Engineer: The target is a transcriptional regulator from Staphylococcaceae: MNTQFSVSIHILTLLATEKEPVSSQYIADSINSNATLVRKICRYLRDGHYIQSSQGISGYSLSSSANEIHLGDLYQLIFSETMHFAKIHKDTNQHCHVGKNISHALDEIYSEVDTTIINKLNTYTIQSVIDHF

The starting nanobody, numbered sequentially along its chain, is: QVQLVESGGGLVQPGGSLRLSCAASGFTISYRLMTWVRQAPGKGPEWIAVIFKSNRTARTDSTKGRFTISRDNAKNTLYLQMTSLKPEDTALYYCAKFVYGENALKYRGPGTQVTVSS

Predicted starting complex, target first:
Amino acid sequence: MNTQFSVSIHILTLLATEKEPVSSQYIADSINSNATLVRKICRYLRDGHYIQSSQGISGYSLSSSANEIHLGDLYQLIFSETMHFAKIHKDTNQHCHVGKNISHALDEIYSEVDTTIINKLNTYTIQSVIDHF
Amino acid sequence: QVQLVESGGGLVQPGGSLRLSCAASGFTISYRLMTWVRQAPGKGPEWIAVIFKSNRTARTDSTKGRFTISRDNAKNTLYLQMTSLKPEDTALYYCAKFVYGENALKYRGPGTQVTVSS
């Protein structure tokens, strides 16, 4: 389910190591997936200003250097406000004191954990990924 | 109950400066990925700046060095400081909560008009 983050890292790492713009098909081949998923993720990366594409030039390139792309910020871009690190069950019994309050309580607790995840991931960059090769 | 209200636009001469404000209510901006978007007449929306929870920012090349996104978490307010304004910066400027998926403009304010004209 949550491979979008690892795929995002893969895409940015690929672009950081290639000298020329990289096509969506080349990216899809590298991750062994389809071009439709690649284009979807690349749209988010472009909206986050990590990658660019030029009219008349097929392919993507980085807009930022590998050592300026922090993994925690990338996590936030991919998992915006609509996702926690783990799912919270919904539609609980509103006539139960615990049932009516648990979602709000867990949302608060899980938001603190999400922040910790982002902070830890922000100690790494795309260059860090390359350095682990 | 999410509300975003932009202000600070107006008519300014080329080379001038403006500071746009975006007051947020119904959510806390410090926990969110926030963005400024502009839309010029006859053109599609342009995502011009983003600010992350980390306070790191990114912006388009066309505004690099001229526009700075920032926020004041105590006032729950997002800012766009614009300098060295050019006629091509004329647009309706929106702040938005970035939402992963289609139609990221779904959670935006009504916008504030910036007109750069001699």

Analyst: Every structure and outcome here is computed, and none comes from measurement.

Engineer: Should I prioritize G101D when choosing which binders to make?

Analyst: No particular reason; predicted binding is about the same, so the starting design stays the parent. Gly101 in CDR3 only grazes the target's Tyr44, and aspartate does likewise, finding no partner for its charge.

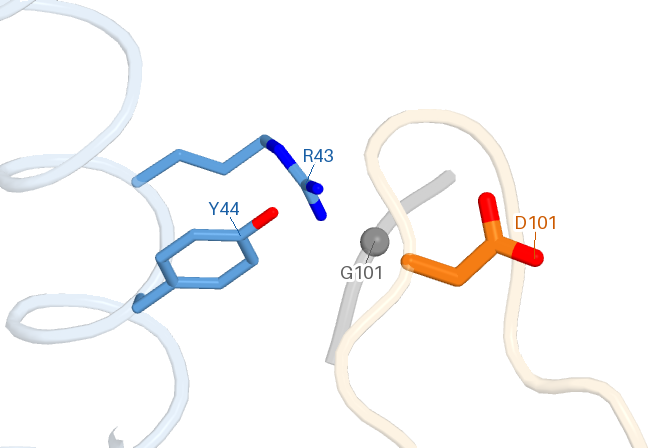
G101D near target Arg43 and Tyr44, with the old side chain gray, the new one orange and target residues blue. These views use one predicted model apiece and draw its polar contacts as dashes; only those that persist from model to model count as bonds in the text.

Engineer: True or false: the R59K candidate would outperform the parent in binding the target.

Analyst: False, the two are predicted to tie, and the parent stays. Both side chains at this CDR2 position merely brush the target's His49, so exchanging one positive residue for another probably matters little.

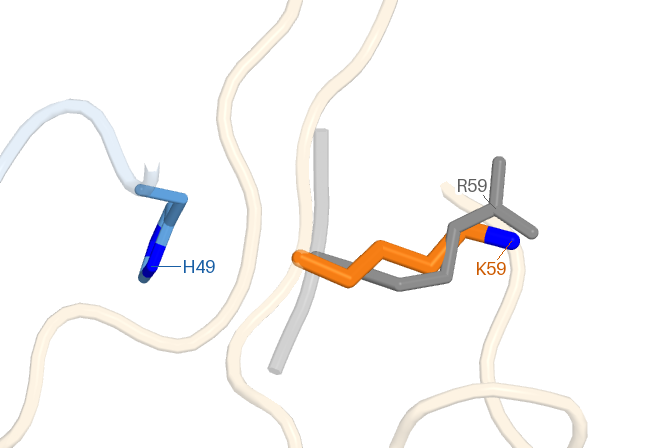
R59K beside target His49.

Engineer: Is K97G harmful or helpful to the complex?

Analyst: Very harmful, by prediction, so Lys97 is kept. This CDR3 lysine forms a salt bridge with the target's Glu81. Glycine removes the charge and may loosen the loop, but the candidate cannot be placed reliably on the target, so its contacts are unknown.

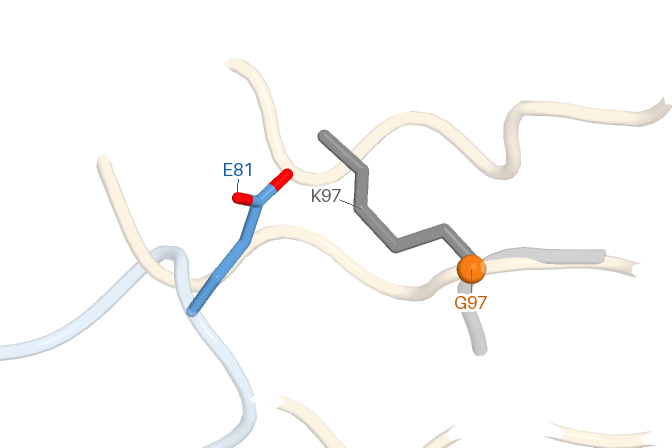
K97G laid onto the parent's pose, with target Glu81.

Engineer: Would you expect R56H to help this binder engage the target?

Analyst: No, modelled engagement seems unaffected, and Arg56 stays. In CDR2, arginine hydrogen-bonds to the target's His70 and Asn122 and forms a salt bridge with its Asp73. Histidine rests against His70 and Asp73 and hydrogen-bonds to the latter, which may compensate for what is lost.

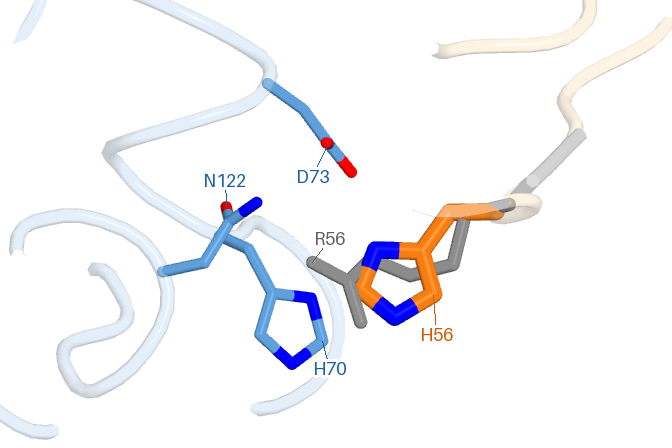
R56H with target His70, Asp73 and Asn122.

Engineer: Would E102W hurt how this binder sticks to the target?

Analyst: No, the prediction shows no real effect, and the parent stands. Glu102 in CDR3 hardly reaches the target's Arg43, and tryptophan finds no lasting contact. The binder's Tyr100 also loses its hydrogen bond to target Gln4, at no apparent cost.

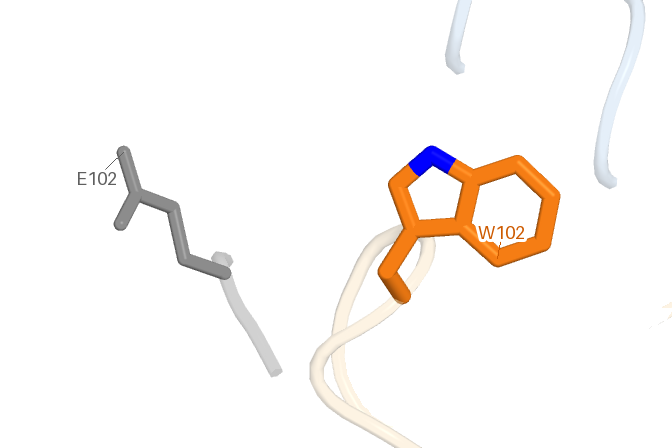
E102W with the parent laid onto the new pose and no target residue near enough to draw.

Engineer: What is your verdict on Y100V: a help, a hindrance, or neither for binding?

Analyst: A predicted help, and this candidate becomes the parent. Tyr100 in CDR3 lies against the target's Tyr44 and Ile78 and hydrogen-bonds to its Gln4. Valine gives up that bond and sits against Tyr44 and Leu77, keeping the backbone hydrogen bond to target Ser80. A compact nonpolar side chain may fit this patch better. Contacts also change elsewhere, with binder Tyr31 reaching target Ser111 and binder Trp47 trading its backbone bond to target His49 for packing.

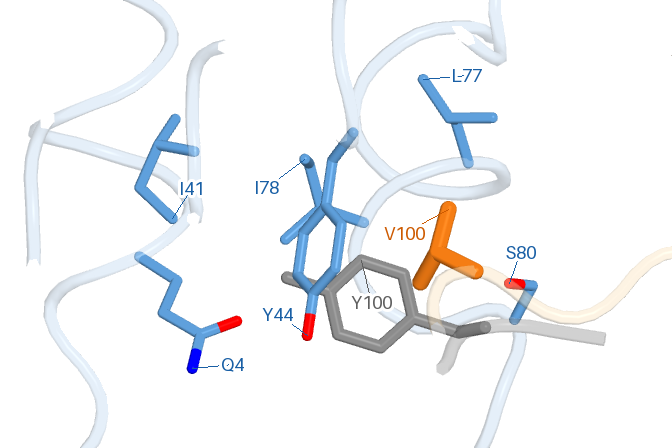
Y100V among target Gln4, Tyr44, Leu77, Ile78 and Ser80.

Engineer: Should I prioritize R32Y?

Analyst: Yes, predicted binding rises, and the edit joins Y100V in the parent. Both residues at this CDR1 position lean on the target's Met83, but an aromatic ring plausibly suits methionine better than a charged side chain does. The binder's neighboring Tyr31 also gains contact with Met83 and a hydrogen bond to target Asp107, although binder Ser54 loses its bond to target Asp73.

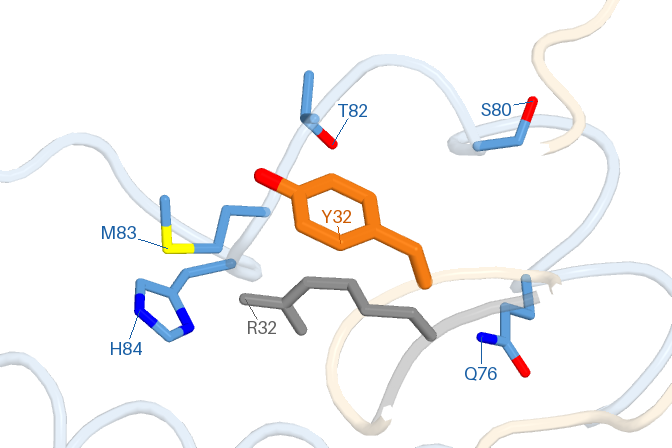
R32Y with target Gln76, Ser80, Thr82, Met83 and His84.

Engineer: True or false: R56H, made on this new parent, would outperform it.

Analyst: False, the computed result is again a tie, so arginine remains. Histidine keeps the packing against target His70 and Asp73, but replaces the His70 hydrogen bond and Asp73 salt bridge with a hydrogen bond to Asp73. Binder Ser54 regains its own bond to Asp73 while binder Tyr31 leaves target Asp107, so the changes may balance out.

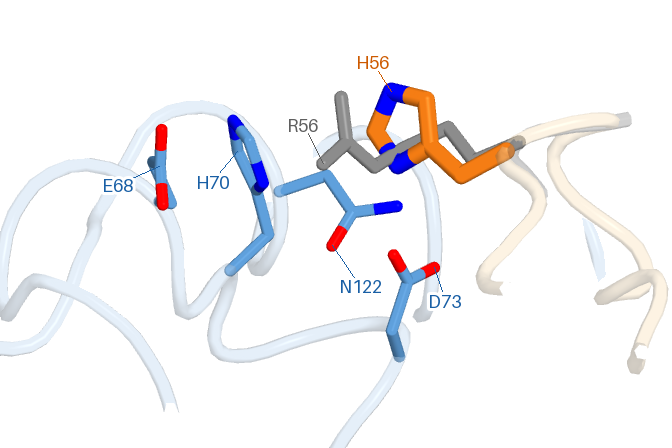
R56H with target Glu68, His70, Asp73 and Asn122.

Engineer: Is L33Q harmful or helpful to the complex?

Analyst: Harmful by a wide predicted margin, so Leu33 stays. This CDR1 leucine nestles against the target's Gln76 and Leu77, whereas glutamine keeps only Gln76. A polar amide is probably a poor substitute beside nonpolar Leu77. The binder's Lys53 and Ser54 find new polar partners, without rescuing the candidate.

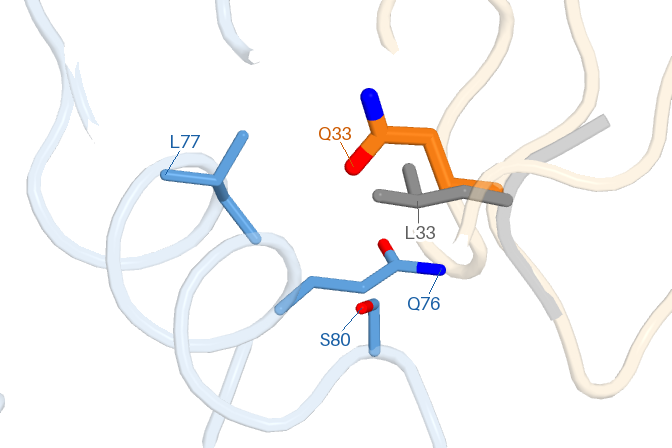
L33Q beside target Gln76, Leu77 and Ser80.

Engineer: Would you expect F98Y to help the binder engage?

Analyst: No, it is expected to hinder engagement, and Phe98 is retained. Either ring at this CDR3 position contacts the target's Asp47 and Leu77, so the local contacts don't explain the drop. The added hydroxyl may be awkward to accommodate, and binder Tyr31 loses its hold on target Met83 and Asp107, though CDR2 gains contacts.

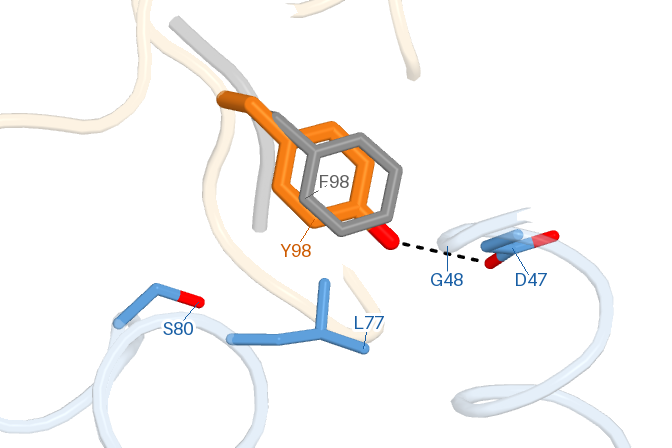
F98Y with target Asp47, Gly48, Leu77 and Ser80.

Engineer: Would A58N hurt how the binder sticks?

Analyst: No, it's predicted to help, actually, and it is carried forward. Ala58 in CDR2 has no stable contact in the parent, while asparagine's amide hydrogen-bonds to the backbone of target Gly48. The pose shifts too: binder Trp47, Phe52 and Ser54 regain interactions with target His49, Tyr50 and Asp73, respectively, as binder Tyr31 lets go of target Met83 and Asp107. The gain may reflect both the new bond and this reseating.

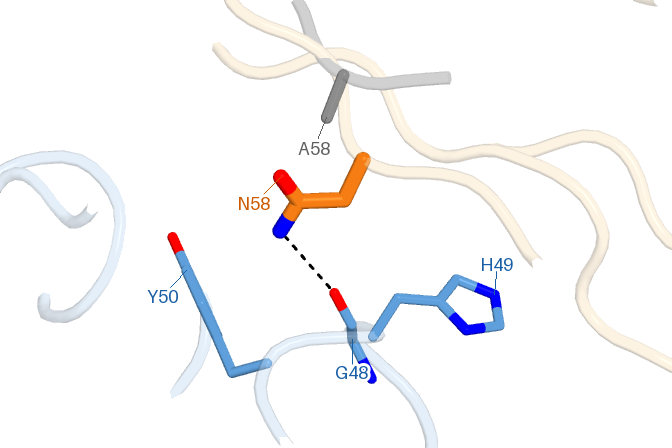
A58N beside target Gly48, His49 and Tyr50.

Engineer: Could you give me your verdict on K53T: a help, a hindrance, or neither?

Analyst: Neither, really, in the predictions, so the parent keeps Lys53. This CDR2 lysine touches and hydrogen-bonds to the target's Thr115; the shorter threonine does both with target Gln76 instead. Each keeps a backbone hydrogen bond to Gln76, which may be why the exchange is tolerated.

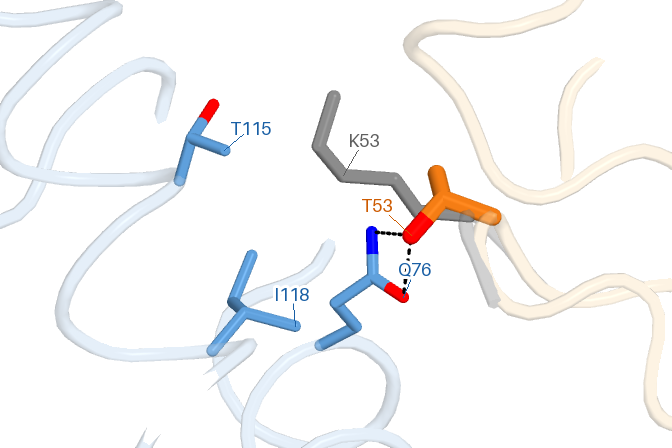
K53T with target Gln76, Thr115 and Ile118.

Engineer: Should F52M be a priority when choosing what to make?

Analyst: No, deprioritize it; predicted binding falls, and Phe52 stays. Both side chains at this CDR2 position press against the target's Tyr50 and Asp73, so the partners alone don't account for it. A flat, rigid ring may fit against Tyr50 better than flexible methionine.

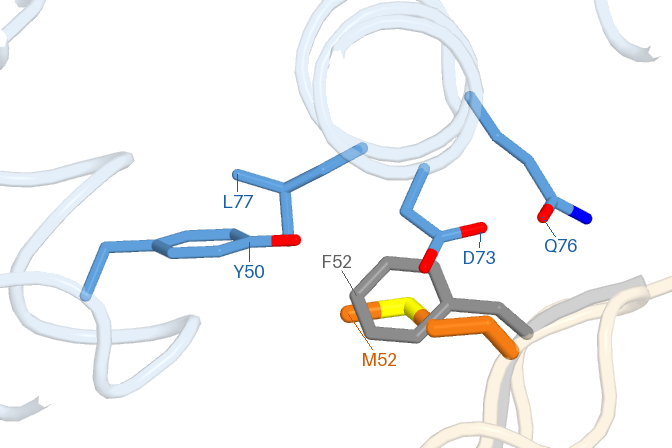
F52M among target Tyr50, Asp73, Gln76 and Leu77.

Engineer: True or false: the G101Y candidate would outperform the parent.

Analyst: False, it is predicted to underperform, so Gly101 remains. Glycine only skims the target's Tyr44, while tyrosine lies against both Tyr44 and Glu81, so added contact does not guarantee a gain. Since aspartate was tolerated on an earlier parent, the ring's bulk seems a likelier problem than the loss of glycine itself.

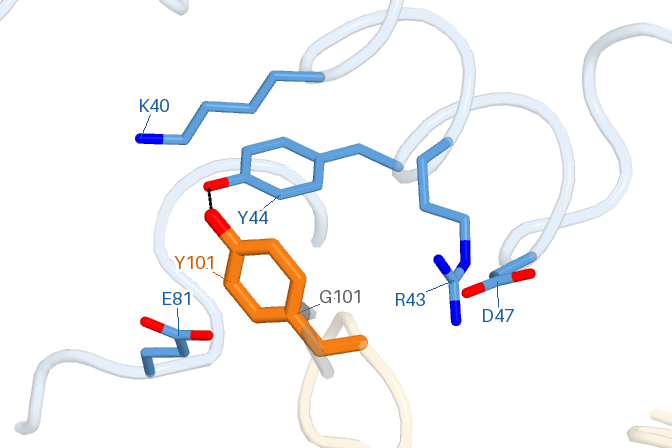
G101Y with target Lys40, Arg43, Tyr44, Asp47 and Glu81.

Engineer: Is S54K harmful or helpful to the complex?

Analyst: Strongly harmful, as modelled, and the parent is unchanged. Ser54 in CDR2 hydrogen-bonds to the target's Asp73. Lysine does not pair with that acid, despite its charge, and only grazes target Thr115 and Asn119, while binder Lys53 loses its packing against Thr115. An earlier parent managed without the serine's bond, so lysine's length or its charge beside Lys53 probably adds to the damage.

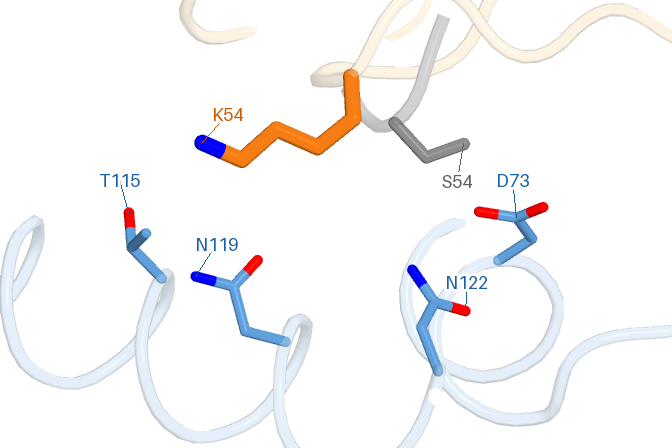
S54K with target Asp73, Thr115, Asn119 and Asn122.

Engineer: Which design is best overall?

Analyst: The one carrying Y100V, R32Y and A58N. It is predicted to bind far better than the start, with a confidently modelled interface. Its sequence is: QVQLVESGGGLVQPGGSLRLSCAASGFTISYYLMTWVRQAPGKGPEWIAVIFKSNRTNRTDSTKGRFTISRDNAKNTLYLQMTSLKPEDTALYYCAKFVVGENALKYRGPGTQVTVSS

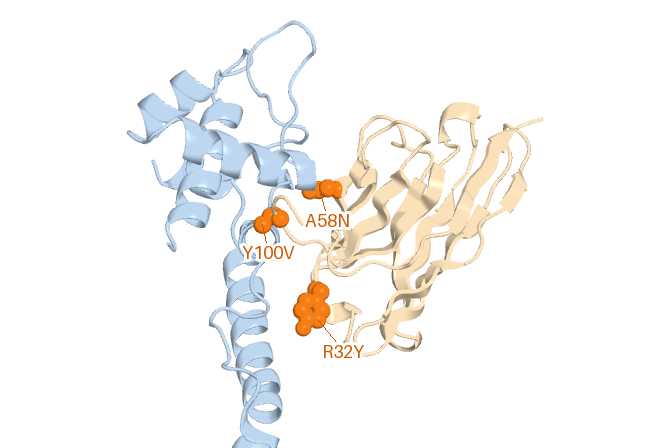
The final complex, with the target pale blue, the binder pale orange and the side chains changed by R32Y, A58N and Y100V as orange spheres.

Engineer: What does this target want from a binder?

Analyst: The predictions favor nonpolar side chains around the target's Leu77, supplied by binder Leu33, Phe98 and a compact Val100. They also favor aromatic rings at binder positions 32 and 52, against target Met83 and Tyr50.

Among polar contacts, they favor binder Asn58 reaching the backbone of target Gly48, and a small Ser54 with either arginine or histidine at binder position 56 facing target Asp73. Binder positions 53 and 100 add backbone hydrogen bonds to target Gln76 and Ser80. The binder's Lys97 looks worth keeping, although its starting salt bridge is not among the final contacts.

The edits tried at binder positions 53, 59 and 102 make little predicted difference. The ones to avoid most are glycine at 97, glutamine at 33 and lysine at 54, followed by methionine at 52 and tyrosine at 98 or 101.